The site to be covered here is a patchwork. On the target, a green-plant (Viridiplantae) peptidylprolyl isomerase, or perhaps one domain of it, strands carry greasy side chains next to a positive arginine, a negative glutamate and a polar glutamine, and the loops alongside add proline, glycine, valine and isoleucine. A binder has to bury the oily parts without stranding the charged and polar groups among them. Enzymes of this family speed the cis-trans flip of the peptide bond before proline.

Nothing here has been tested at the bench: the structures are computed, and so is every effect on binding.

Target sequence: MIGLLFGVSSAVTGAFEAEGAGLPPEEKPRLCDNSCEKELLKVPMVTTESGLQYKDIKVGQGPSPPVGFQVAANYVAMVPSGQIFDSSLEKGQVYIFRVGSGQVIKGLDEGILSMKVGGKRRLYIPGSLAFPKGLNSAPGRPRVAPSSPVVFDVSLEYVPGLDIEEE

Starting binder, a 71-residue minibinder: NSEKFEDAVFDFFFAKKWEEMQELREKLKKQGLSYKERNKILDKEYAKYKKEFEENKDKYVKEYLEELKKQ

Backbone model:
């Protein structure tokens, strides 16, 4: 009698396990897709005096934004495992803020201050330049431990008034 | 203070206009304009948004405050 319960394993309907069909998308939008990830392996790491590390995915044009300038930037923020905890792409809204003003973590401020418009950069931000109090978890967002390292992919989209000539 | 608050309201307002700015930027790229030429045009467009904001500030302050309540 025990073997008669195999009817439930009518996994002949195992076609329902076909990958992706009817399932919600699991991937969140990224600034660095799989191709970009492979290319990043070849990019040399830059380490600054503060201990911030970065790799340029794409170098932009023009001058870097001065401290206090308004910038428009897209970002994807990850814990070291690669799990995303914040993203402008997910929100569908570019992040507008005043760079170097303390409105964001120190590593992001420093990382953007040396970028050029149109540039894209992966920032490897040490915990001392990240979130000293950490970030609580939420549905779909991992916890960020106090002073733990984080990774930001950043695209610098626009800096109003950047090329105003000064004599 | 009121300068920091107004900056936050403007930044919120301009973030909603970004799609139009991005479309303009991509159009200018396809036309072959250099970075400097594109940036001059974008800065003119940005100035129009600043004017719109100043002329409708109370409306956008209200929108910003309503958005904060959702968060």
């Amino acid at each position: 009698m025990i073997g008669l319960l195999f009817g439930v394993s009518s996994a002949v309907t195992g076609a329902f396990e076909a990958e992706g069909a009817g399932l919600p998308p699991e991937e969140k939008p990224r600034l660095c897709d799989n191709s970009c990830e492979k290319e990043l392996l070849k990019v040399p790491m830059v380490t600054t005096e503060s201990g911030l590390q970065y790799k340029d995915i794409k170098v932009g044009q023009g001058p870097s934004p001065p401290v206090g300038f308004q910038v428009a930037a897209n970002y994807v923020a990850m814990v070291p495992s690669g799990q995303i905890f914040d993203s402008s792409l997910e929100k569908g809204q570019v992040y507008i803020f005043r760079v170097g003003s303390g409105q964001v973590i120190k590593g992001l401020d420093e990382g953007i201050l040396s970028m050029k418009v149109g540039g894209k950069r992966r920032l490897y931000i040490p915990g001392s330049l990240a979130f000293p109090k950490g970030l609580n978890s939420a549905p779909g967002r991992p916890r960020v431990a106090p002073s733990s390292p984080v990774v930001f992919d950043v695209s610098l989209e626009y800096v109003p008034g950047l090329d105003i000539e000064e004599e | 203070n009121s300068e920091k608050f107004e900056d936050a309201v403007f930044d919120f307002f301009f973030a909603k206009k970004w799609e139009e700015m991005q479309e303009l930027r991509e159009k200018l790229k396809k036309q072959g304009l250099s970075y400097k030429e594109r940036n001059k045009i974008l800065d003119k467009e940005y100035a129009k948004y600043k004017k719109e904001f100043e002329e409708n500030k109370d409306k956008y302050v209200k929108e910003y405050l309503e958005e904060l309540k959702k968060q």

Both chains are numbered from their first residue. The binder meets the target with two helices. In the modelled complex, the first helix sets D7 and D11 near the target's R98, lays F10, F14, W18 and M21 over its strands, and pairs R25 with its E157. The second helix brings Y35 to the loops around the target's Q61 and V117, and L42, D43 and Y46 to the stretch from Y158 to G161. Each variant below carries one replacement and is compared with the baseline, meaning the best design up to that point.

The first replacement is D7N, near the start of helix 1. In the baseline, D7 lies against the target's R98 and forms a salt bridge with it. Asparagine is nearly the same size and still polar, but has no charge.

The variant ranks far lower, and the baseline stays as it is. The model no longer settles on a trustworthy placement, so there are no new contacts to read. A likely factor is that N7 offers R98 neither a charge to pair with nor a large surface to rest against.

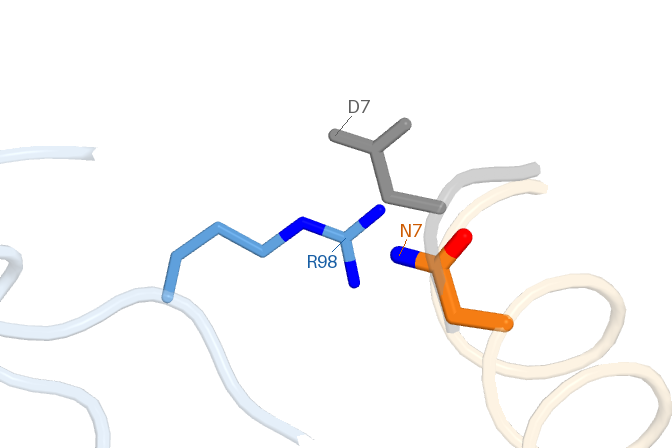
Close-up of D7N, with the old side chain in gray, the new one in orange and the target's R98 in blue. The close-ups each come from a single predicted structure, whose polar contacts are dashed; the text follows the consensus of the predictions, so the two can differ.

Next comes W18I, in the middle of helix 1. W18 is the broadest side chain in the interface, touching the target's A72, V94, E157 and Y158 at once. Isoleucine is also hydrophobic, but much smaller and not aromatic.

The modelled interface deteriorates badly, and W18 is kept. Again the prediction gives no dependable pose, so the fate of each contact is unknown. The probable reason is lost size: isoleucine cannot cover the area that tryptophan does.

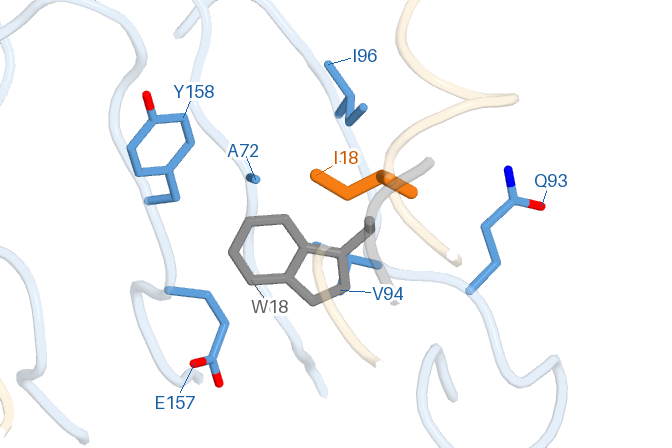
Close-up of W18I, with the target's A72, Q93, V94, I96, E157 and Y158 drawn.

Y35F moves to the start of helix 2. Y35 sits against the target's Q61, G62, V117 and D163, and also hydrogen-bonds to D163. The replacement keeps the aromatic ring and removes only the hydroxyl, and with it the means to make that bond.

This variant scores far above the baseline and becomes the new one, so F35 is carried forward. F35 still touches Q61, G62 and V117, but it exchanges D163 for the target's I164, which the binder's K36 and N39 now reach as well. It seems that a fully nonpolar ring suits this greasy pocket edge better than one carrying a hydroxyl, even at the price of a hydrogen bond.

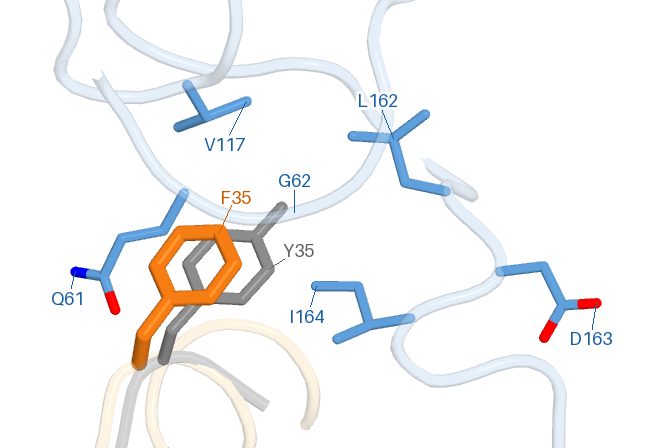
Close-up of Y35F, with the target's Q61, G62, V117, L162, D163 and I164 drawn.

Further along helix 2, the variant Y46H is built on the F35 baseline. Y46 hydrogen-bonds to the target's Q70 and rests against Y158 and P160. Histidine is smaller than tyrosine, but it is also an aromatic ring that can form hydrogen bonds.

By the score the variant is superior, again by a wide margin, and H46 joins F35 in the baseline. H46 keeps all three partners: the bond to Q70 and the contacts with Y158 and P160. The one listed gain is elsewhere, where the binder's A15 now meets the target's I96. These contacts show why histidine is tolerated, but they do not account for so large an improvement.

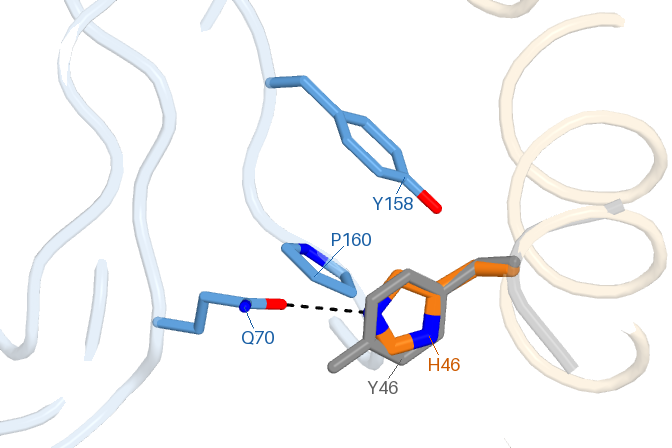
Close-up of Y46H, with the target's Q70, Y158 and P160 drawn.

L42Y tests a position on helix 2 that lies directly over the target's Y158. L42 touches that tyrosine with its side chain, and its backbone hydrogen-bonds to it. The replacement puts a larger ring with a hydroxyl in place of a compact aliphatic group.

The variant falls far below the baseline, which keeps L42. The whole binder shifts in the model, Y42 has no lasting contact with the target, and M21 on helix 1 loses its hold on Y158. Tyrosine is probably too bulky for the space that leucine fills.

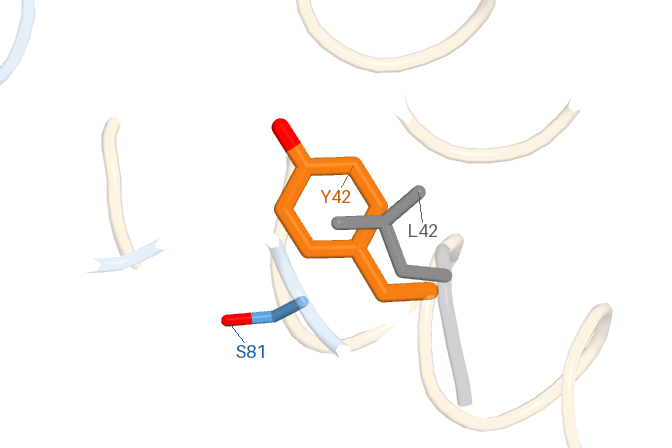
Close-up of L42Y, with the old binder laid onto the new pose and the target's S81 drawn.

K69A lies near the far end of helix 2. K69 has no steady contact with the target. The replacement removes a long, positively charged side chain and leaves a small methyl group.

The score hardly moves, and the baseline is retained. A69 touches nothing on the target either, which fits a position outside the interface.

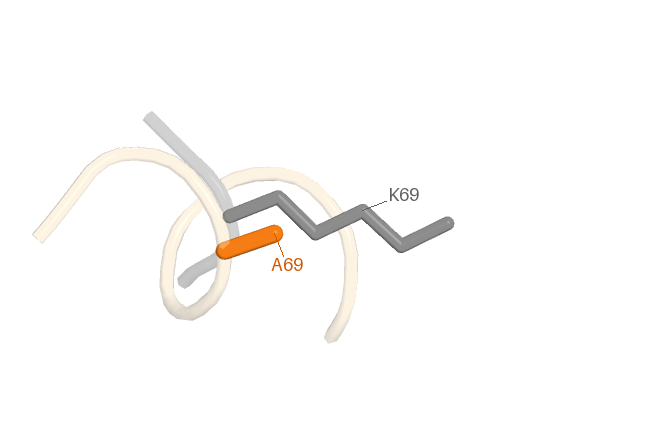
Close-up of K69A, where no target residue is close enough to be drawn.

K27E is at the later end of helix 1, where K27 also makes no steady contact with the target. Here the charge is reversed, from positive to negative, on a side chain of broadly similar reach.

The variant ranks level with the baseline, and K27 stays. E27 is as detached from the target as the lysine was. A15 picks up a contact with the target's Q93, but with no visible benefit. Even a full reversal of charge seems to matter little this far from the target's surface.

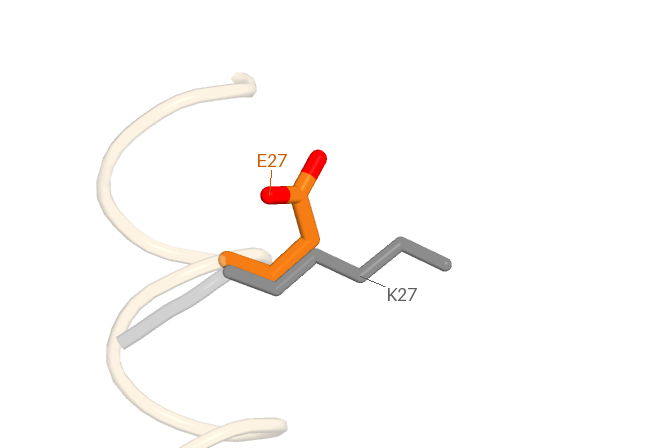
Close-up of K27E, where no target residue is close enough to be drawn.

F35H returns to the position now held by phenylalanine. In the baseline, F35 lies against the target's Q61, V117 and I164. Histidine keeps an aromatic ring, but a smaller and more polar one.

The variant ranks lower, a plain loss though not among the most severe, and F35 remains. H35 still meets Q61 and V117 but gives up I164. The likely reason is polarity: histidine is less at home than phenylalanine beside valine and isoleucine.

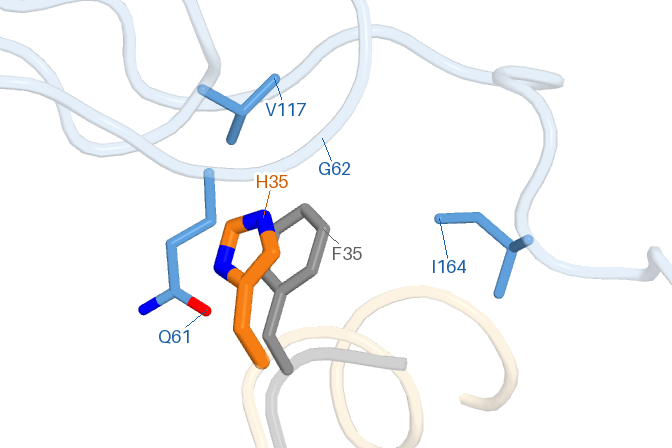
Close-up of F35H, with the target's Q61, G62, V117 and I164 drawn.

D58A sits in the second half of helix 2, on a stretch with no steady contact with the target. The replacement takes away a negative charge and leaves alanine, a residue that helices accept readily.

No real difference appears in the ranking, and D58 is kept. A58, like the aspartate, has no partner on the target, so the interface has little reason to respond.

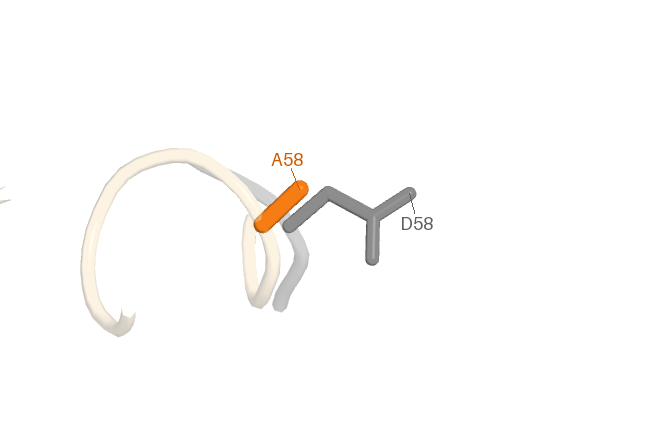
Close-up of D58A, where no target residue is close enough to be drawn.

K16N falls within helix 1, between residues that do face the target, though K16 itself has no steady contact there. Asparagine is shorter and uncharged.

The variant scores about the same as the baseline, which is left unchanged. N16 only grazes the target's Q93, while R25 adds some contact with E157, a residue it already pairs with. Neither change is enough to shift the prediction, which suggests that the lysine's charge and length were doing little for binding.

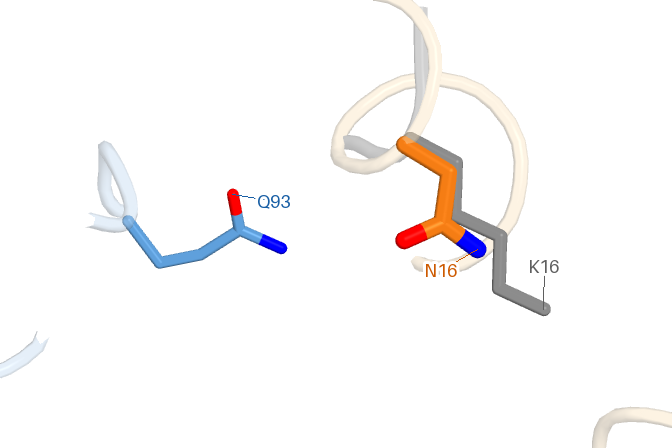
Close-up of K16N, with the target's Q93 drawn.

F10L concerns an aromatic residue on helix 1 that rests against the target's Q70. Leucine is also hydrophobic, but it is smaller and lacks the flat ring.

By the score the variant is far inferior, so F10 stays. L10 has no steady contact with the target, and the damage spreads: F14, one turn along the helix, loses both I96 and Y158. Leucine is probably too small to fill the place of the phenylalanine ring.

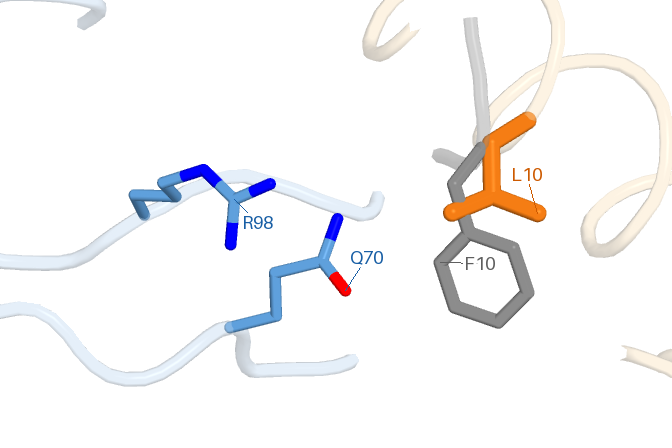
Close-up of F10L, with the target's Q70 and R98 drawn.

K57L replaces a charged residue with a greasy one on the outer part of helix 2. K57 has no steady contact with the target.

The modelled interface neither improves nor deteriorates appreciably, and K57 is retained. L57 also finds nothing on the target to touch. A hydrophobic side chain can only help the interface if there is a surface within its reach, and here there seems to be none.

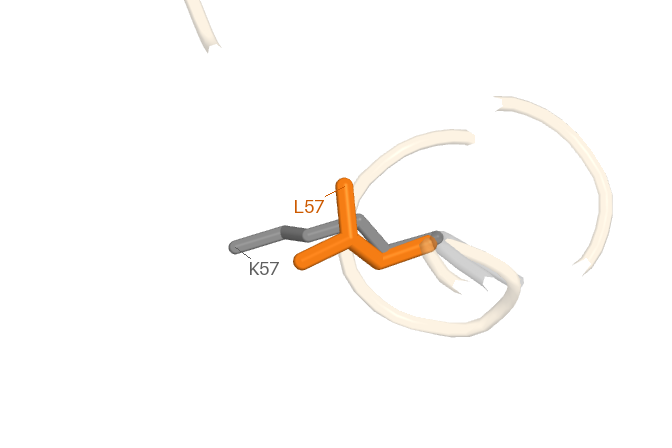
Close-up of K57L, where no target residue is close enough to be drawn.

D7E revisits the aspartate that pairs with the target's R98. Glutamate carries the same negative charge on a side chain one carbon longer.

The variant ranks about equal to the baseline, and D7 is kept. E7 holds the same two interactions, the salt bridge and the contact with R98. With the charge preserved, the extra length appears to make little difference.

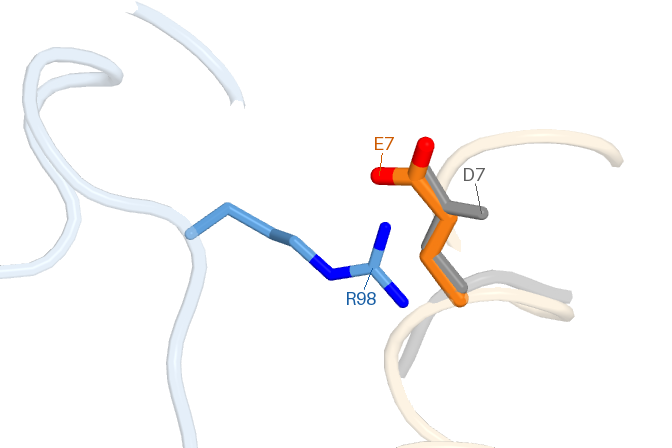
Close-up of D7E, with the target's R98 drawn.

F14N lies one turn on from F10. F14 covers the target's I96 and Y158, a wholly hydrophobic residue facing an aliphatic and an aromatic one. Asparagine is smaller and polar.

The variant drops far below the baseline, and F14 remains in place. The model cannot place this binder with confidence, so no new contacts can be described. The natural inference is that a small polar group is a poor substitute for an aromatic ring against I96 and Y158.

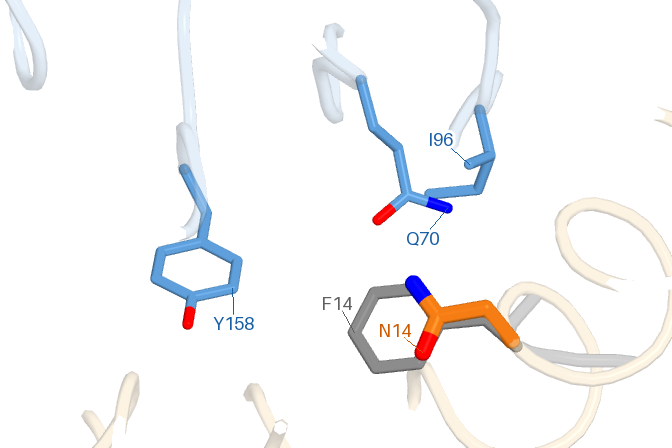
Close-up of F14N, with the variant laid onto the earlier design's pose and the target's Q70, I96 and Y158 drawn.

A15H is the neighboring position. A15 is tiny, and touches only the target's I96. Histidine brings a ring and the ability to hydrogen-bond, close to the target's Q93 and V94.

The ranking falls steeply, and A15 stays. Yet H15 makes more contacts than alanine did: it keeps I96, adds Q93 with a hydrogen bond, and bonds to the backbone of V94. The contacts alone therefore do not explain the loss. The cost of fitting a bulky side chain where a very small one sat is a possible cause.

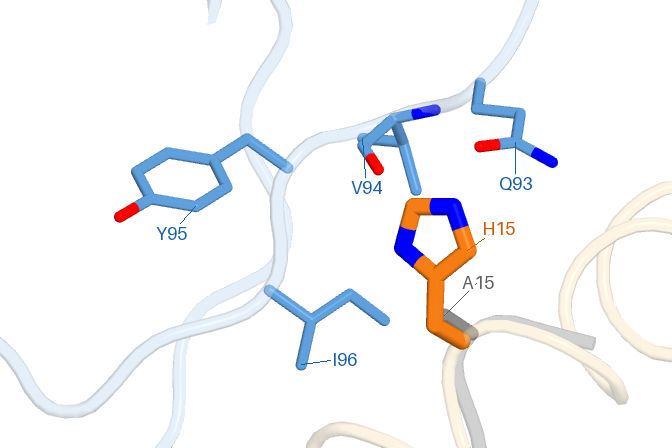
Close-up of A15H, with the target's Q93, V94, Y95 and I96 drawn.

D7Y puts a large aromatic ring opposite the target's R98, where D7 makes its salt bridge. The negative charge goes, and a broad, mostly nonpolar surface takes its place.

The variant scores on a par with the baseline, and D7 is carried on. Y7 has no salt bridge but still lies against R98, while D11 gains contact with Q70 and R25 with E157. Aromatic rings often stack well on arginine, which may make up for the missing charge.

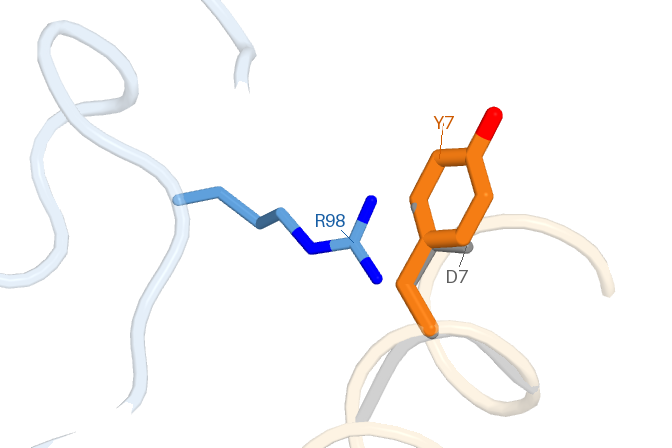
Close-up of D7Y, with the target's R98 drawn.

L42W goes back to the leucine over the target's Y158, where the side chain makes contact and the backbone forms a hydrogen bond. Tryptophan is hydrophobic too, but far larger.

The modelled interface deteriorates severely, and L42 is kept. No reliable pose emerges, so the new contacts remain unknown. As with tyrosine at this position, excess bulk is the likeliest fault; being hydrophobic does not rescue it.

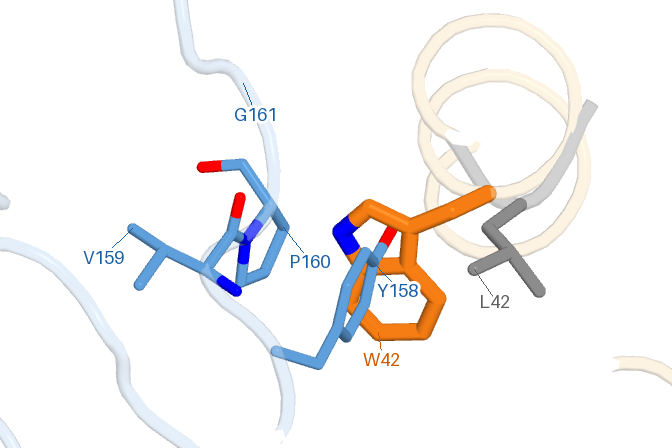
Close-up of L42W, with the variant laid onto the earlier design's pose and the target's Y158, V159, P160 and G161 drawn.

H46F takes up the histidine now in the baseline, which hydrogen-bonds to the target's Q70 and touches Y158 and P160. Phenylalanine retains an aromatic ring but has no polar group.

The variant is inferior by the score, and by a large margin, so H46 stays. F46 still rests against Y158 and P160, but its bond to Q70 is gone, and A15 loses its contact with I96. Leaving the polar Q70 without its partner is the probable cost.

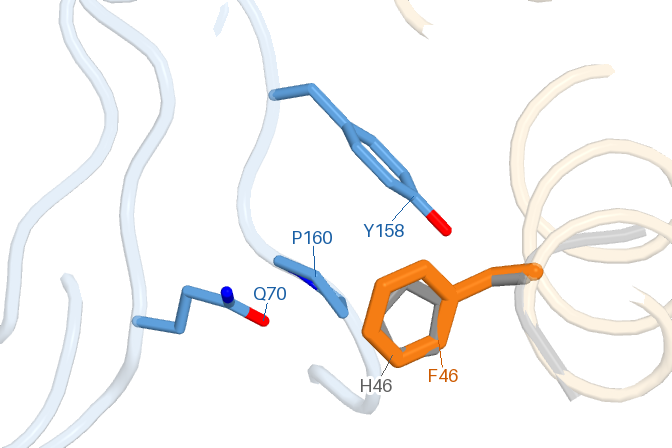
Close-up of H46F, with the target's Q70, Y158 and P160 drawn.

D43I alters the residue beside L42. D43 is bound to the target in three ways: its backbone hydrogen-bonds to Y158, and its side chain bonds both to Y158 and to the backbone of G161. Isoleucine is hydrophobic and cannot make the side-chain bonds.

The variant ranks far below the baseline, which keeps D43. The prediction offers no firm pose to compare. Losing the polar side chain that serves both Y158 and G161 is the likely reason.

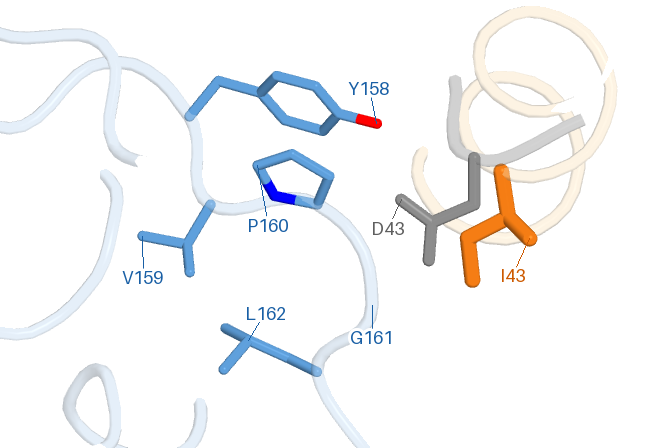
Close-up of D43I, with the variant laid onto the earlier design's pose and the target's Y158, V159, P160, G161 and L162 drawn.

The best design overall is therefore the start plus two replacements, Y35F and Y46H. Each brought a large predicted gain when it was added, and together they rank far above the starting binder. Final sequence: NSEKFEDAVFDFFFAKKWEEMQELREKLKKQGLSFKERNKILDKEHAKYKKEFEENKDKYVKEYLEELKKQ

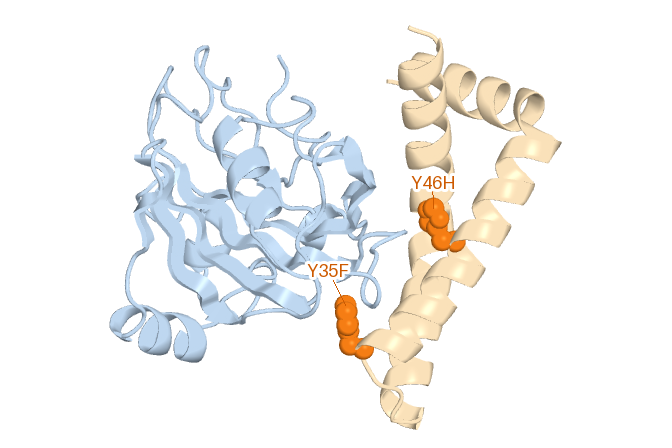
The whole final complex, with the target in pale blue, the binder in pale orange and the side chains that differ from the start as orange spheres.

What, then, does this target want from a binder? On helix 1, the predictions favor large aromatic residues over the strands: F10 by Q70, F14 on I96 and Y158, and W18 across A72, V94, E157 and Y158. The one smaller replacement tried at each of these positions was predicted to be very costly. Between them, position 15 appears to want something small; histidine fared badly there despite its extra contacts, though no other side chain was tried.

Opposite the target's R98, position 7 is more forgiving than a salt bridge might suggest. Aspartate, glutamate and tyrosine rank about alike, and asparagine far lower, so either a negative charge or a broad ring seems to serve.

On helix 2, position 35 favors a nonpolar aromatic ring beside V117 and I164, with phenylalanine ahead of both tyrosine and histidine. Position 42 favors leucine, and both larger aromatics were predicted to fail over Y158. Position 43 favors aspartate, whose side chain bonds to Y158 and to the backbone of G161; isoleucine cannot do this. Position 46 favors a ring that can also hydrogen-bond to Q70: histidine leads, and phenylalanine, which lacks that ability, falls well behind it. Why histidine so clearly outranks tyrosine there is not evident from the contacts.

The pairing of R25 with E157 and that of K36 with E165 are part of the final model, but neither binder residue was varied, so their worth is untested even by computation. Replacements at 16, 27, 57, 58 and 69, which have no steady contact with the target, changed little. For this site, the predictions favor spending effort on the residues that face the target, and avoiding three things there: shrinking the aromatics of helix 1, crowding positions 15 and 42, and leaving Q70 or the Y158 to G161 stretch without a polar partner.